User: The target is a leucine-rich repeat-containing N-terminal plant-type domain-containing protein from tomato, Solanum lycopersicum.

Target sequence: MHVIALTDNYLTGNLPITICDHLPDLKGLYLCKNSLDGVIPPNLEKCRKLQKLELGDNEFIGTLPRELANLTALTYLYISDLHLEGEIPMEFGNLQKLHELDLAQNEVTGSVPHNIFNMSALQNIDFGENKLSGKQAAQPTPYKCTLLAKLRYLDHLNLS

Starting nanobody: EVQLVESGGGLVQPGGSLRLSCAASGRTISDFDSGWYRQAPGKGRELVAGIDNLDIFEGYADSVKGRFTISRDNAKNTLYLQMNSLRPEDTAVYYCAFEDLYSSDSDPDDFDYWGQGTLVTVSS

This is the structural model for those sequences.
């Protein structure tokens, strides 16, 4: 299974900490516009082939796991309009393939780590509407979940 | 400047097949998420098939699942829709649409680029 696309559904509850144990080939996880809660699991790092992660417009809480920086194939990260707090992990500068980083509309604090500005693949960044301090270089962009993910793609997933 | 030109529409009998093409110019199609929409007269647009810029996601509306196949040829910069087992309710103008993943000016509720459309008529 390469993709889970359940954007704009009525999902509730936590994202399972074991999701990647059963899905080693997952490349896309599109869960925007649901009512998922709890923390973003650090165990998402085990989905080593993940290229697109969209969790925005949900009820997630807690901090951004530094372990997400181990997703070295990650190209798109959309985690806006949640209830995230704490600081942006400096390890996110290790995401050398990342093109899009959107964590707008959270409760994130501290300053933007300097090494994020050195990410050569990064083309769009949005940290707006947070509790960040210091000078922010990013120009706000509209939050945008992947429009195609409303086609409800669940490739033969058996939830047991 | 991105331009999209659809072709391959026409009149076909029920149960028949058509292959739509969407030739893109100006930029490579690997920069975009891509989809096919259709609009019957007097009705709203319906997203029927989509494929992401990295070829990791391919999805279909329930009304066409198993009958339609989206694909693309990066070397020809062209998006395709293979439509099999066509039904009269598939009659519509079909549009290809592209979402620019690298633009800060994107409309969050709509695709950025649209073709002019190609008519598909399925009638006995």
């Amino acid at each position: 299974m390469h993709v889970i696309a359940l954007t704009d559904n009525y999902l509730t509850g936590n994202l399972p900490i074991t999701i990647c144990d059963h899905l080693p080939d997952l490349k896309g996880l599109y869960l925007c516009k649901n009512s998922l809660d709890g923390v973003i699991p650090p165990n998402l790092e085990k989905c080593r082939k993940l290229q697109k992660l969209e969790l925005g417009d949900n009820e997630f809480i807690g901090t951004l796991p530094r372990e997400l920086a181990n997703l070295t194939a990650l190209t798109y990260l959309y985690i806006s309009d949640l209830h995230l707090e704490g600081e942006i992990p400096m390890e996110f500068g290790n995401l050398q393939k990342l093109h899009e980083l959107d964590l707008a509309q959270n409760e994130v604090t501290g300053s933007v780590p300097h090494n994020i500005f050195n990410m050569s693949a990064l083309q769009n960044i949005d940290f707006g509407e947070n509790k960040l301090s210091g000078k922010q270089a990013a120009q706000p962009t509209p939050y945008k979940c992947t429009l195609l993910a409303k086609l409800r793609y669940l490739d033969h997933l058996n939830l047991s | 400047e991105v331009q999209l030109v659809e072709s391959g529409g026409g009149l076909v009998q029920p149960g028949g097949s058509l292959r739509l093409s969407c030739a893109a110019s100006g930029r490579t199609i690997s920069d975009f998420d891509s989809g096919w929409y259709r609009q019957a007269p007097g009705k709203g647009r319906e997203l029927v098939a989509g494929i992401d810029n990295l070829d990791i996601f391919e999805g279909y509306a329930d009304s066409v699942k198993g009958r339609f196949t989206i694909s693309r040829d990066n070397a020809k910069n062209t998006l395709y829709l293979q439509m099999n087992s066509l039904r009269p309710e598939d009659t519509a103008v079909y549009y290809c649409a592209f979402e620019d993943l690298y633009s800060s000016d994107s409309d969050p509720d709509d695709f950025d680029y649209w073709g002019q459309g190609t008519l598909v008529t399925v009638s006995s």

How does the binder sit?

Model: Structures and outcomes here are computed, not measured. Numbering runs sequentially along each chain, without an antibody scheme. The binder's CDR2 lies across the target's strands, with D52 and N53 holding target K52, which CDR1's D33 also pairs with. CDR3 reaches the loop around target K144 and the helix bearing L147 and L148.

User: The first step is F57L, L101P and Y102R. F57 in CDR2 rests on target V3, A5, L148 and Y153. In CDR3, L101 and Y102 contact target Y76, and Y102 also Q123. Stronger binder, weaker, or no change?

Model: Stronger, by prediction, so all three carry forward. L57 packs against target Y30, L148, A149 and Y153. P101 meets target Y143 and makes a backbone hydrogen bond with K144. R102 forms a salt bridge with target E100 and a hydrogen bond with Q123. Matching that acid and stiffening the loop may both help.

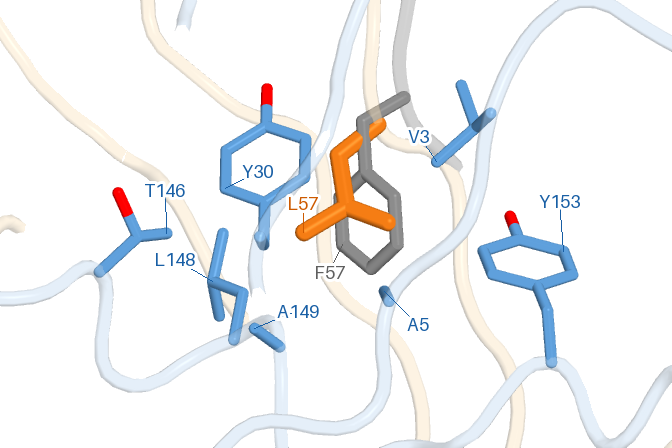
F57L near target Y30, L148, A149 and Y153, with the old side chain gray, the new one orange and target residues blue. Each close-up shows one of several predicted models, with close polar atoms joined by dashes; only those that persist from model to model count as bonds in the text.

User: Can I order N53W, R102Y and S103Y without losing binding? N53 hydrogen-bonds to target K52 and Y76, R102 holds E100 and Q123, and S103 grazes P142 and K144.

Model: No, predicted binding drops sharply, and no reliable pose emerges. Tyrosine at 102 works in the starting design, so the lost N53 bonds or added bulk are plausible further causes.

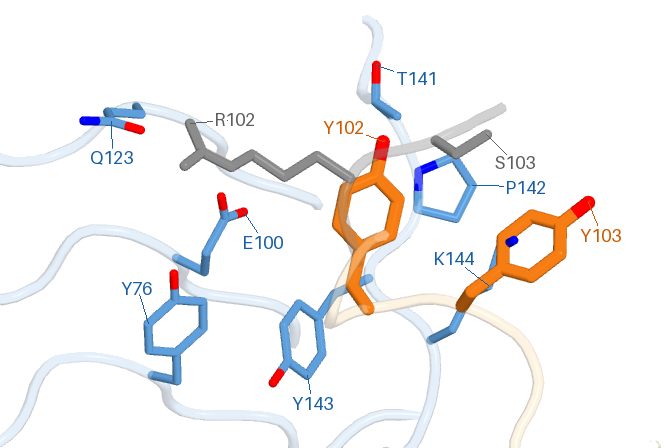
R102Y and S103Y laid onto the earlier pose, near target E100, Q123, P142 and K144.

User: G50 in CDR2 skims target L148 and L151, while P101 contacts Y143 and K144. Does the G50S, P101D variant bind more tightly than the running best?

Model: No, predicted binding is weaker. S50 reaches target L148, but D101 sits near target E100, and binder D112 loses a salt bridge to K144. Repulsion between the acids may contribute.

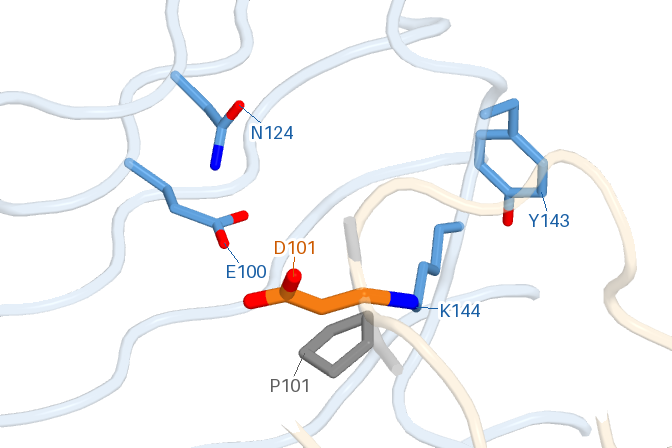
P101D near target E100, Y143 and K144.

User: Which bin fits D33L, L57F, R102F and D109H: stronger, weaker or unchanged? D33 contacts target K52 and L148, L57 sits by Y30 and L148, R102 pairs with E100, and D109 brushes K33 and L147.

Model: Much weaker in the prediction, with no trustworthy placement. Trading two salt-bridging residues for hydrophobic ones could explain it, though no mutation is isolated.

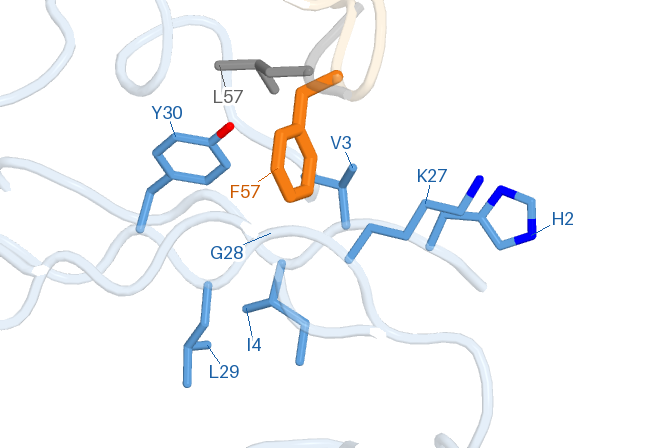
L57F laid onto the earlier pose, near target V3, G28 and Y30.

User: Is it safe to order L57P with D107S? L57 packs on target Y30, L148, A149 and Y153; D107 only grazes K144.

Model: No, binding is expected to fall steeply, and the complex is not modelled convincingly. Proline probably covers that hydrophobic patch poorly and may distort CDR2.

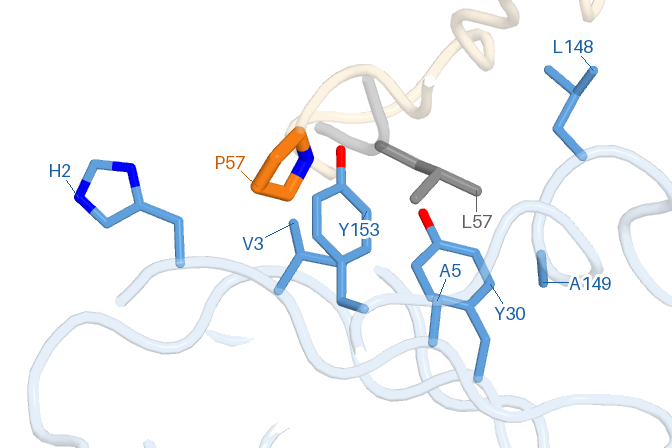
L57P laid onto the earlier pose, near target Y30, L148, A149 and Y153.

User: Do D33V, D52A, S103Q and F111V tighten binding? Both aspartates pair with target K52, and D52 also bonds to Y30. S103 skims P142 and K144, and F111 rests on L147 and L148.

Model: No, predicted binding is far weaker, without a dependable pose. Target K52 loses its acidic partners while the helix loses a large aromatic neighbor, and either could be costly.

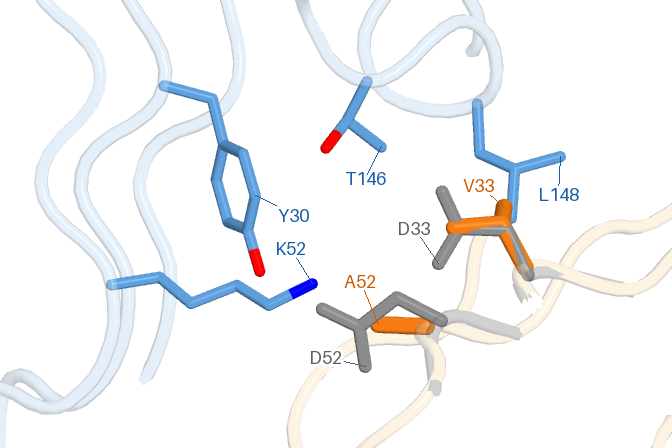
D33V and D52A laid onto the earlier pose, near target Y30, K52 and L148.

User: How would you sort L57F with D110E? L57 still covers the patch around target Y30 and L148, and D110 lightly touches L147.

Model: No predicted change, so the running best stays. F57 packs on target V3, A5, Y30 and L148, while E110 just brushes K144 and L147. The patch seems to accept leucine or phenylalanine, suggesting that the first step's gain comes mainly from CDR3.

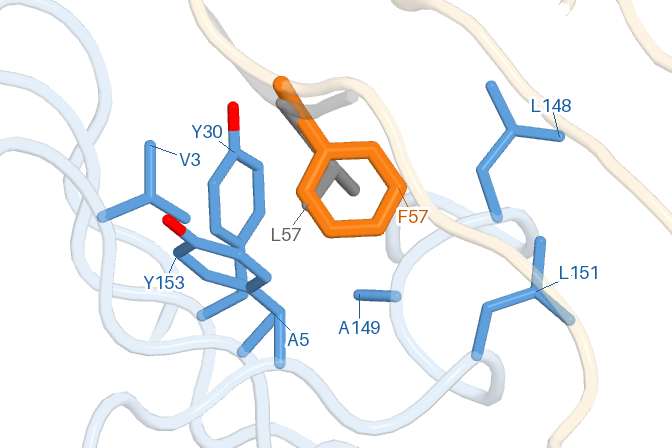
L57F near target V3, A5, Y30 and L148.

User: Can I order D31T and E99L without worry? D31 in CDR1 has no steady contact, and E99 in CDR3 forms a salt bridge with target K144.

Model: Yes, predicted binding improves, and both carry forward. T31 stays off the target, while L99 packs on target L147. Binder R102 gains salt bridges to target D102 and D126, giving up its Q123 bond. Hydrophobic packing and better charge pairing plausibly outweigh the lost bridge.

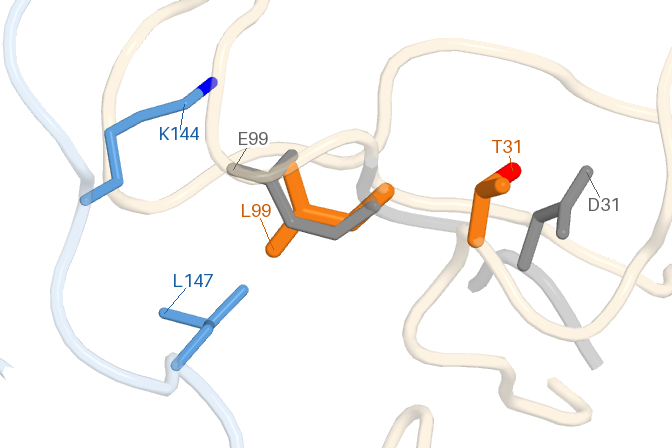
E99L and D31T, with target K144 and L147.

User: Does the I56V, G59D, F111V, D112R variant beat the running best? I56 rests on target K27 and Q51, G59 makes no steady contact, F111 packs on L147, and D112 grazes K144.

Model: No, modelled binding is far weaker, and the pose shifts. V56 adds target Y30 and D59 pairs with R152, but V111 and R112 make no steady contact. Binder R102 loses target D102 and D126. The new contacts apparently cannot make up for a loosened CDR3.

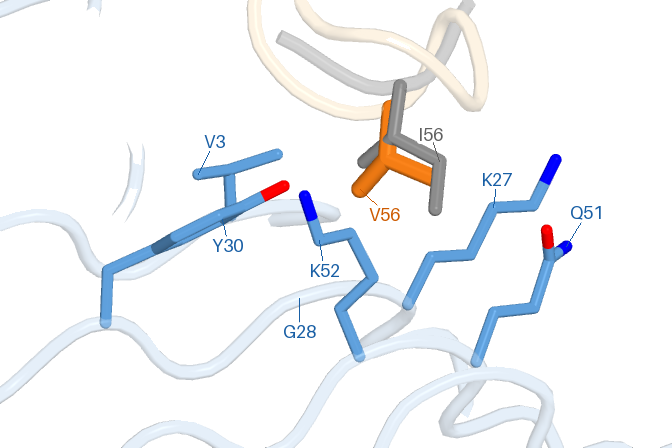
I56V near target K27, Y30 and Q51.

User: Stronger, weaker or unchanged for I51E, L54W, L57F and S104Y? I51 skims target L148, and L54 packs among Q51, K52, T75 and Y76. L57 covers the Y30 patch, and S104 brushes T141.

Model: Far weaker by prediction, with no credible pose. Phenylalanine at 57 is tolerated in other designs, so crowding from W54 or Y104, or the charge at 51, is more suspect.

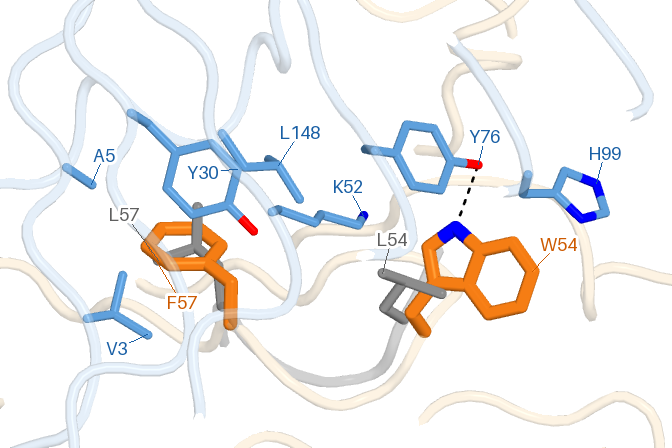
L57F and L54W near target Y30, K52, Y76 and L148.

User: Would ordering E58I, D105S, D107S and P108E risk binding? E58, D105 and D107 have no steady contacts, and P108 grazes target K144 and L147.

Model: Binding is predicted to improve, and all four are kept. E108 forms a salt bridge with target K33, I58 brushes L157, and both serines brush K144. Shedding unpaired acids while placing one beside a lysine may be the benefit. D107S fitting here also points to L57P as the trouble in their shared step.

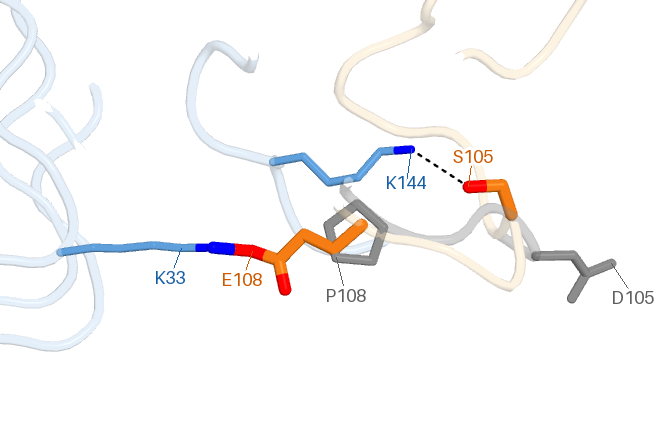
P108E and D105S with target K33 and K144.

User: Do G50L, S103P and S104T bind more tightly? G50 skims target L148, S103 now hydrogen-bonds to K144, and S104 grazes T141.

Model: No, computed binding is weaker. L50 packs on target L151, P103 touches K144 without the hydrogen bond, and T104 has no steady contact. The bridges from binder D52 to target K52 and binder E108 to target K33 disappear, which probably outweighs the added packing.

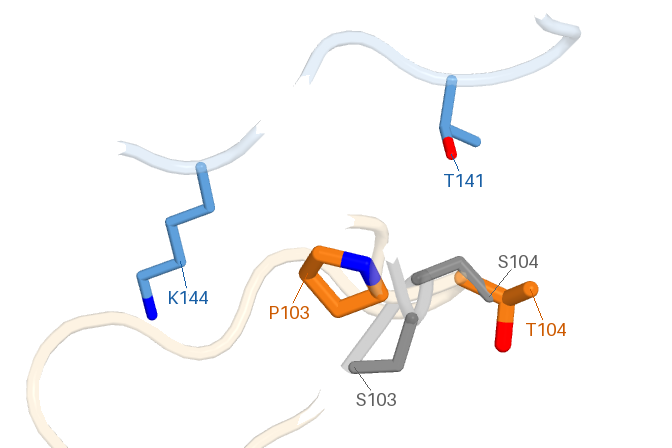
S103P and S104T with target T141 and K144.

User: Which bin takes D55E and D110E? D55 in CDR2 has no steady contact, and D110 lightly touches target L147.

Model: Stronger, as predicted, and both carry forward. Neither mutated residue gains a contact, so local chemistry does not explain it. Elsewhere, binder L57 reaches target H156, framework Y60 makes a backbone hydrogen bond with target D155, and framework K65 packs against that same aspartate.

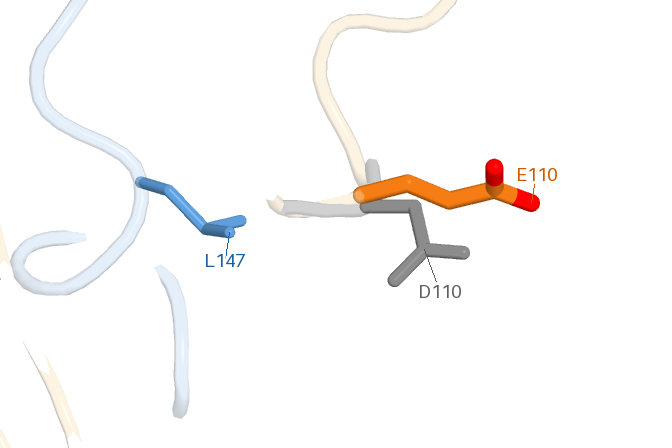
D110E with target L147.

User: Can I safely order L54Y, L57I and F111L? L54 sits against target Q51, K52, T75 and Y76, L57 against A5, Y30, L148, A149 and H156, and F111 against L147.

Model: No, expect a large loss of binding, with no reliable pose. These substitutions look mild, but they reshape three packing sites together, so shape probably matters as well as hydrophobicity.

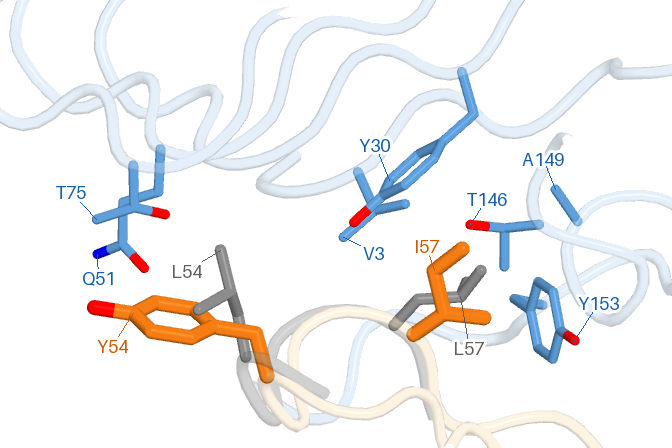
L57I and L54Y near target Y30, Q51, T75 and A149.

User: Is binding tighter with I51F, N53L, I56Q and E108W? I51 grazes target L148, N53 bonds to K52 and Y76, I56 rests on K27 and Q51, and E108 pairs with K33 and touches K144.

Model: No, it is predicted to be far weaker, and the binder finds no convincing placement. Leucine cannot replace asparagine's side-chain hydrogen bonds, nor tryptophan a salt bridge, which may explain the loss.

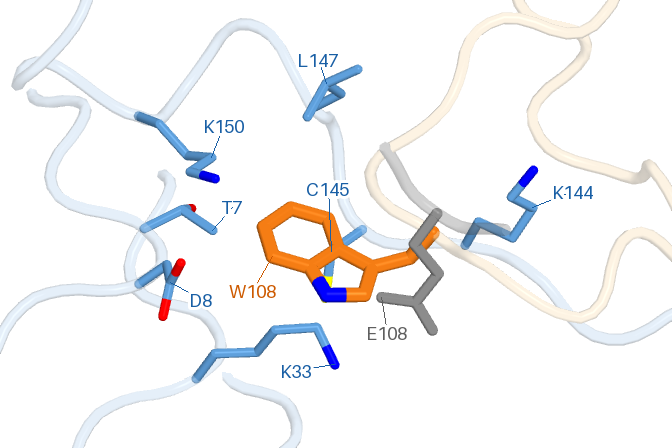
E108W near target K33, K144 and L147.

User: How do G50N, I51L, D52A and F111P sort? G50 and I51 skim target L148, D52 holds Y30 and K52, and F111 packs on L147.

Model: Much weaker, computationally, with no dependable pose. As in the earlier step with D52A, position 111 changes too, so both sites look important but cannot be separated.

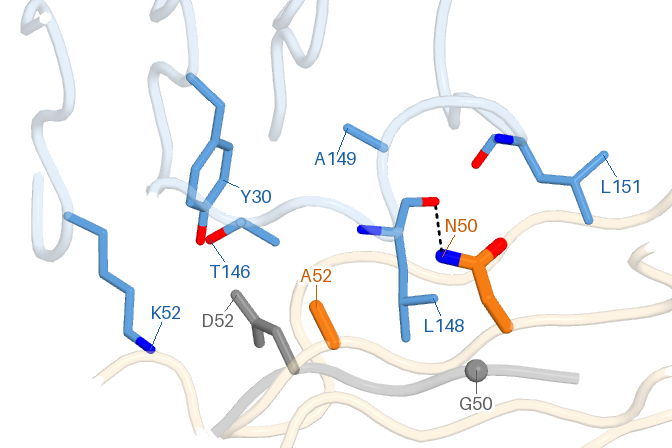
G50N and D52A near target Y30, K52 and L148.

User: Can I order L54D with P101K and keep binding? L54 packs on target Q51, K52, T75 and Y76; P101 packs on Y143 and bonds to the K144 backbone.

Model: No, predicted binding drops sharply. D54 pairs with target K52. K101 keeps the proline's contacts, pairs with target E54 and bonds to T146. But the leucine's packing goes, as do binder N53's packing on target Y76 and binder Y60's bond to target D155. The new salt bridges apparently do not repay those losses.

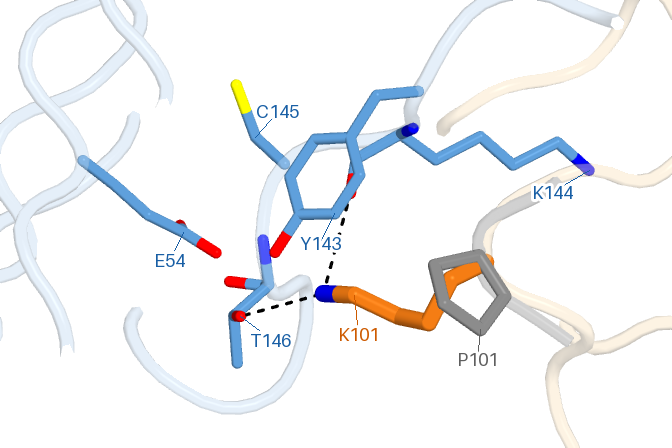
P101K near target E54, Y143, K144 and T146.

User: Which design comes out best overall?

Model: The one reached with D55E and D110E, which has a confidently modelled interface and is predicted to bind far better than the start.

Final sequence: EVQLVESGGGLVQPGGSLRLSCAASGRTISTFDSGWYRQAPGKGRELVAGIDNLEILIGYADSVKGRFTISRDNAKNTLYLQMNSLRPEDTAVYYCAFLDPRSSSSSEDEFDYWGQGTLVTVSS

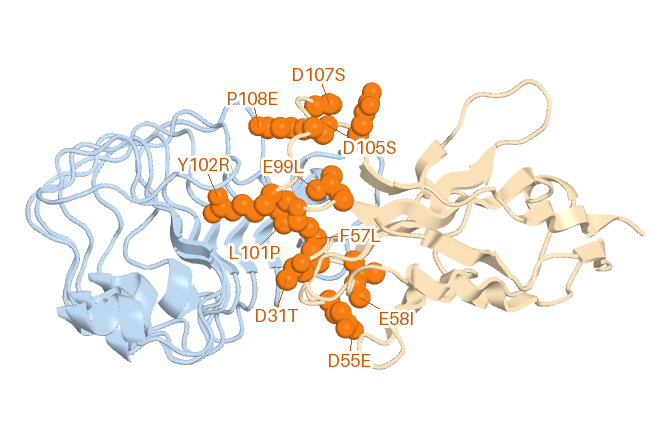
The whole final complex, with the target pale blue, the binder pale orange and side chains that differ from the start as orange spheres.

User: What does this target want from a binder?

Model: In CDR2, the predictions favor D52 and N53 as polar partners for target K52, Y30 and Y76, with L54 and I56 packing alongside. Position 57 takes leucine or phenylalanine over the Y30 and L148 patch. Binder I58, Y60 and K65 extend the interface to target D155 and L157, partly through backbone bonds.

In CDR3, they favor hydrophobic L99 and F111 against target L147, proline at 101 beside target Y143, and arginine at 102 for the target's acidic E100, D102 and D126. Serines at 103 and 107 bond to target K144, while acids at 108, 109 and 112 meet target K33, K150 and K144, respectively.

They disfavor replacing binder G50, stripping the partners of target K52, putting an aromatic or acid at 54, proline at 57 or a charge at 101, and shrinking F111. Those mutations all come in combinations, so each individual warning is an inference.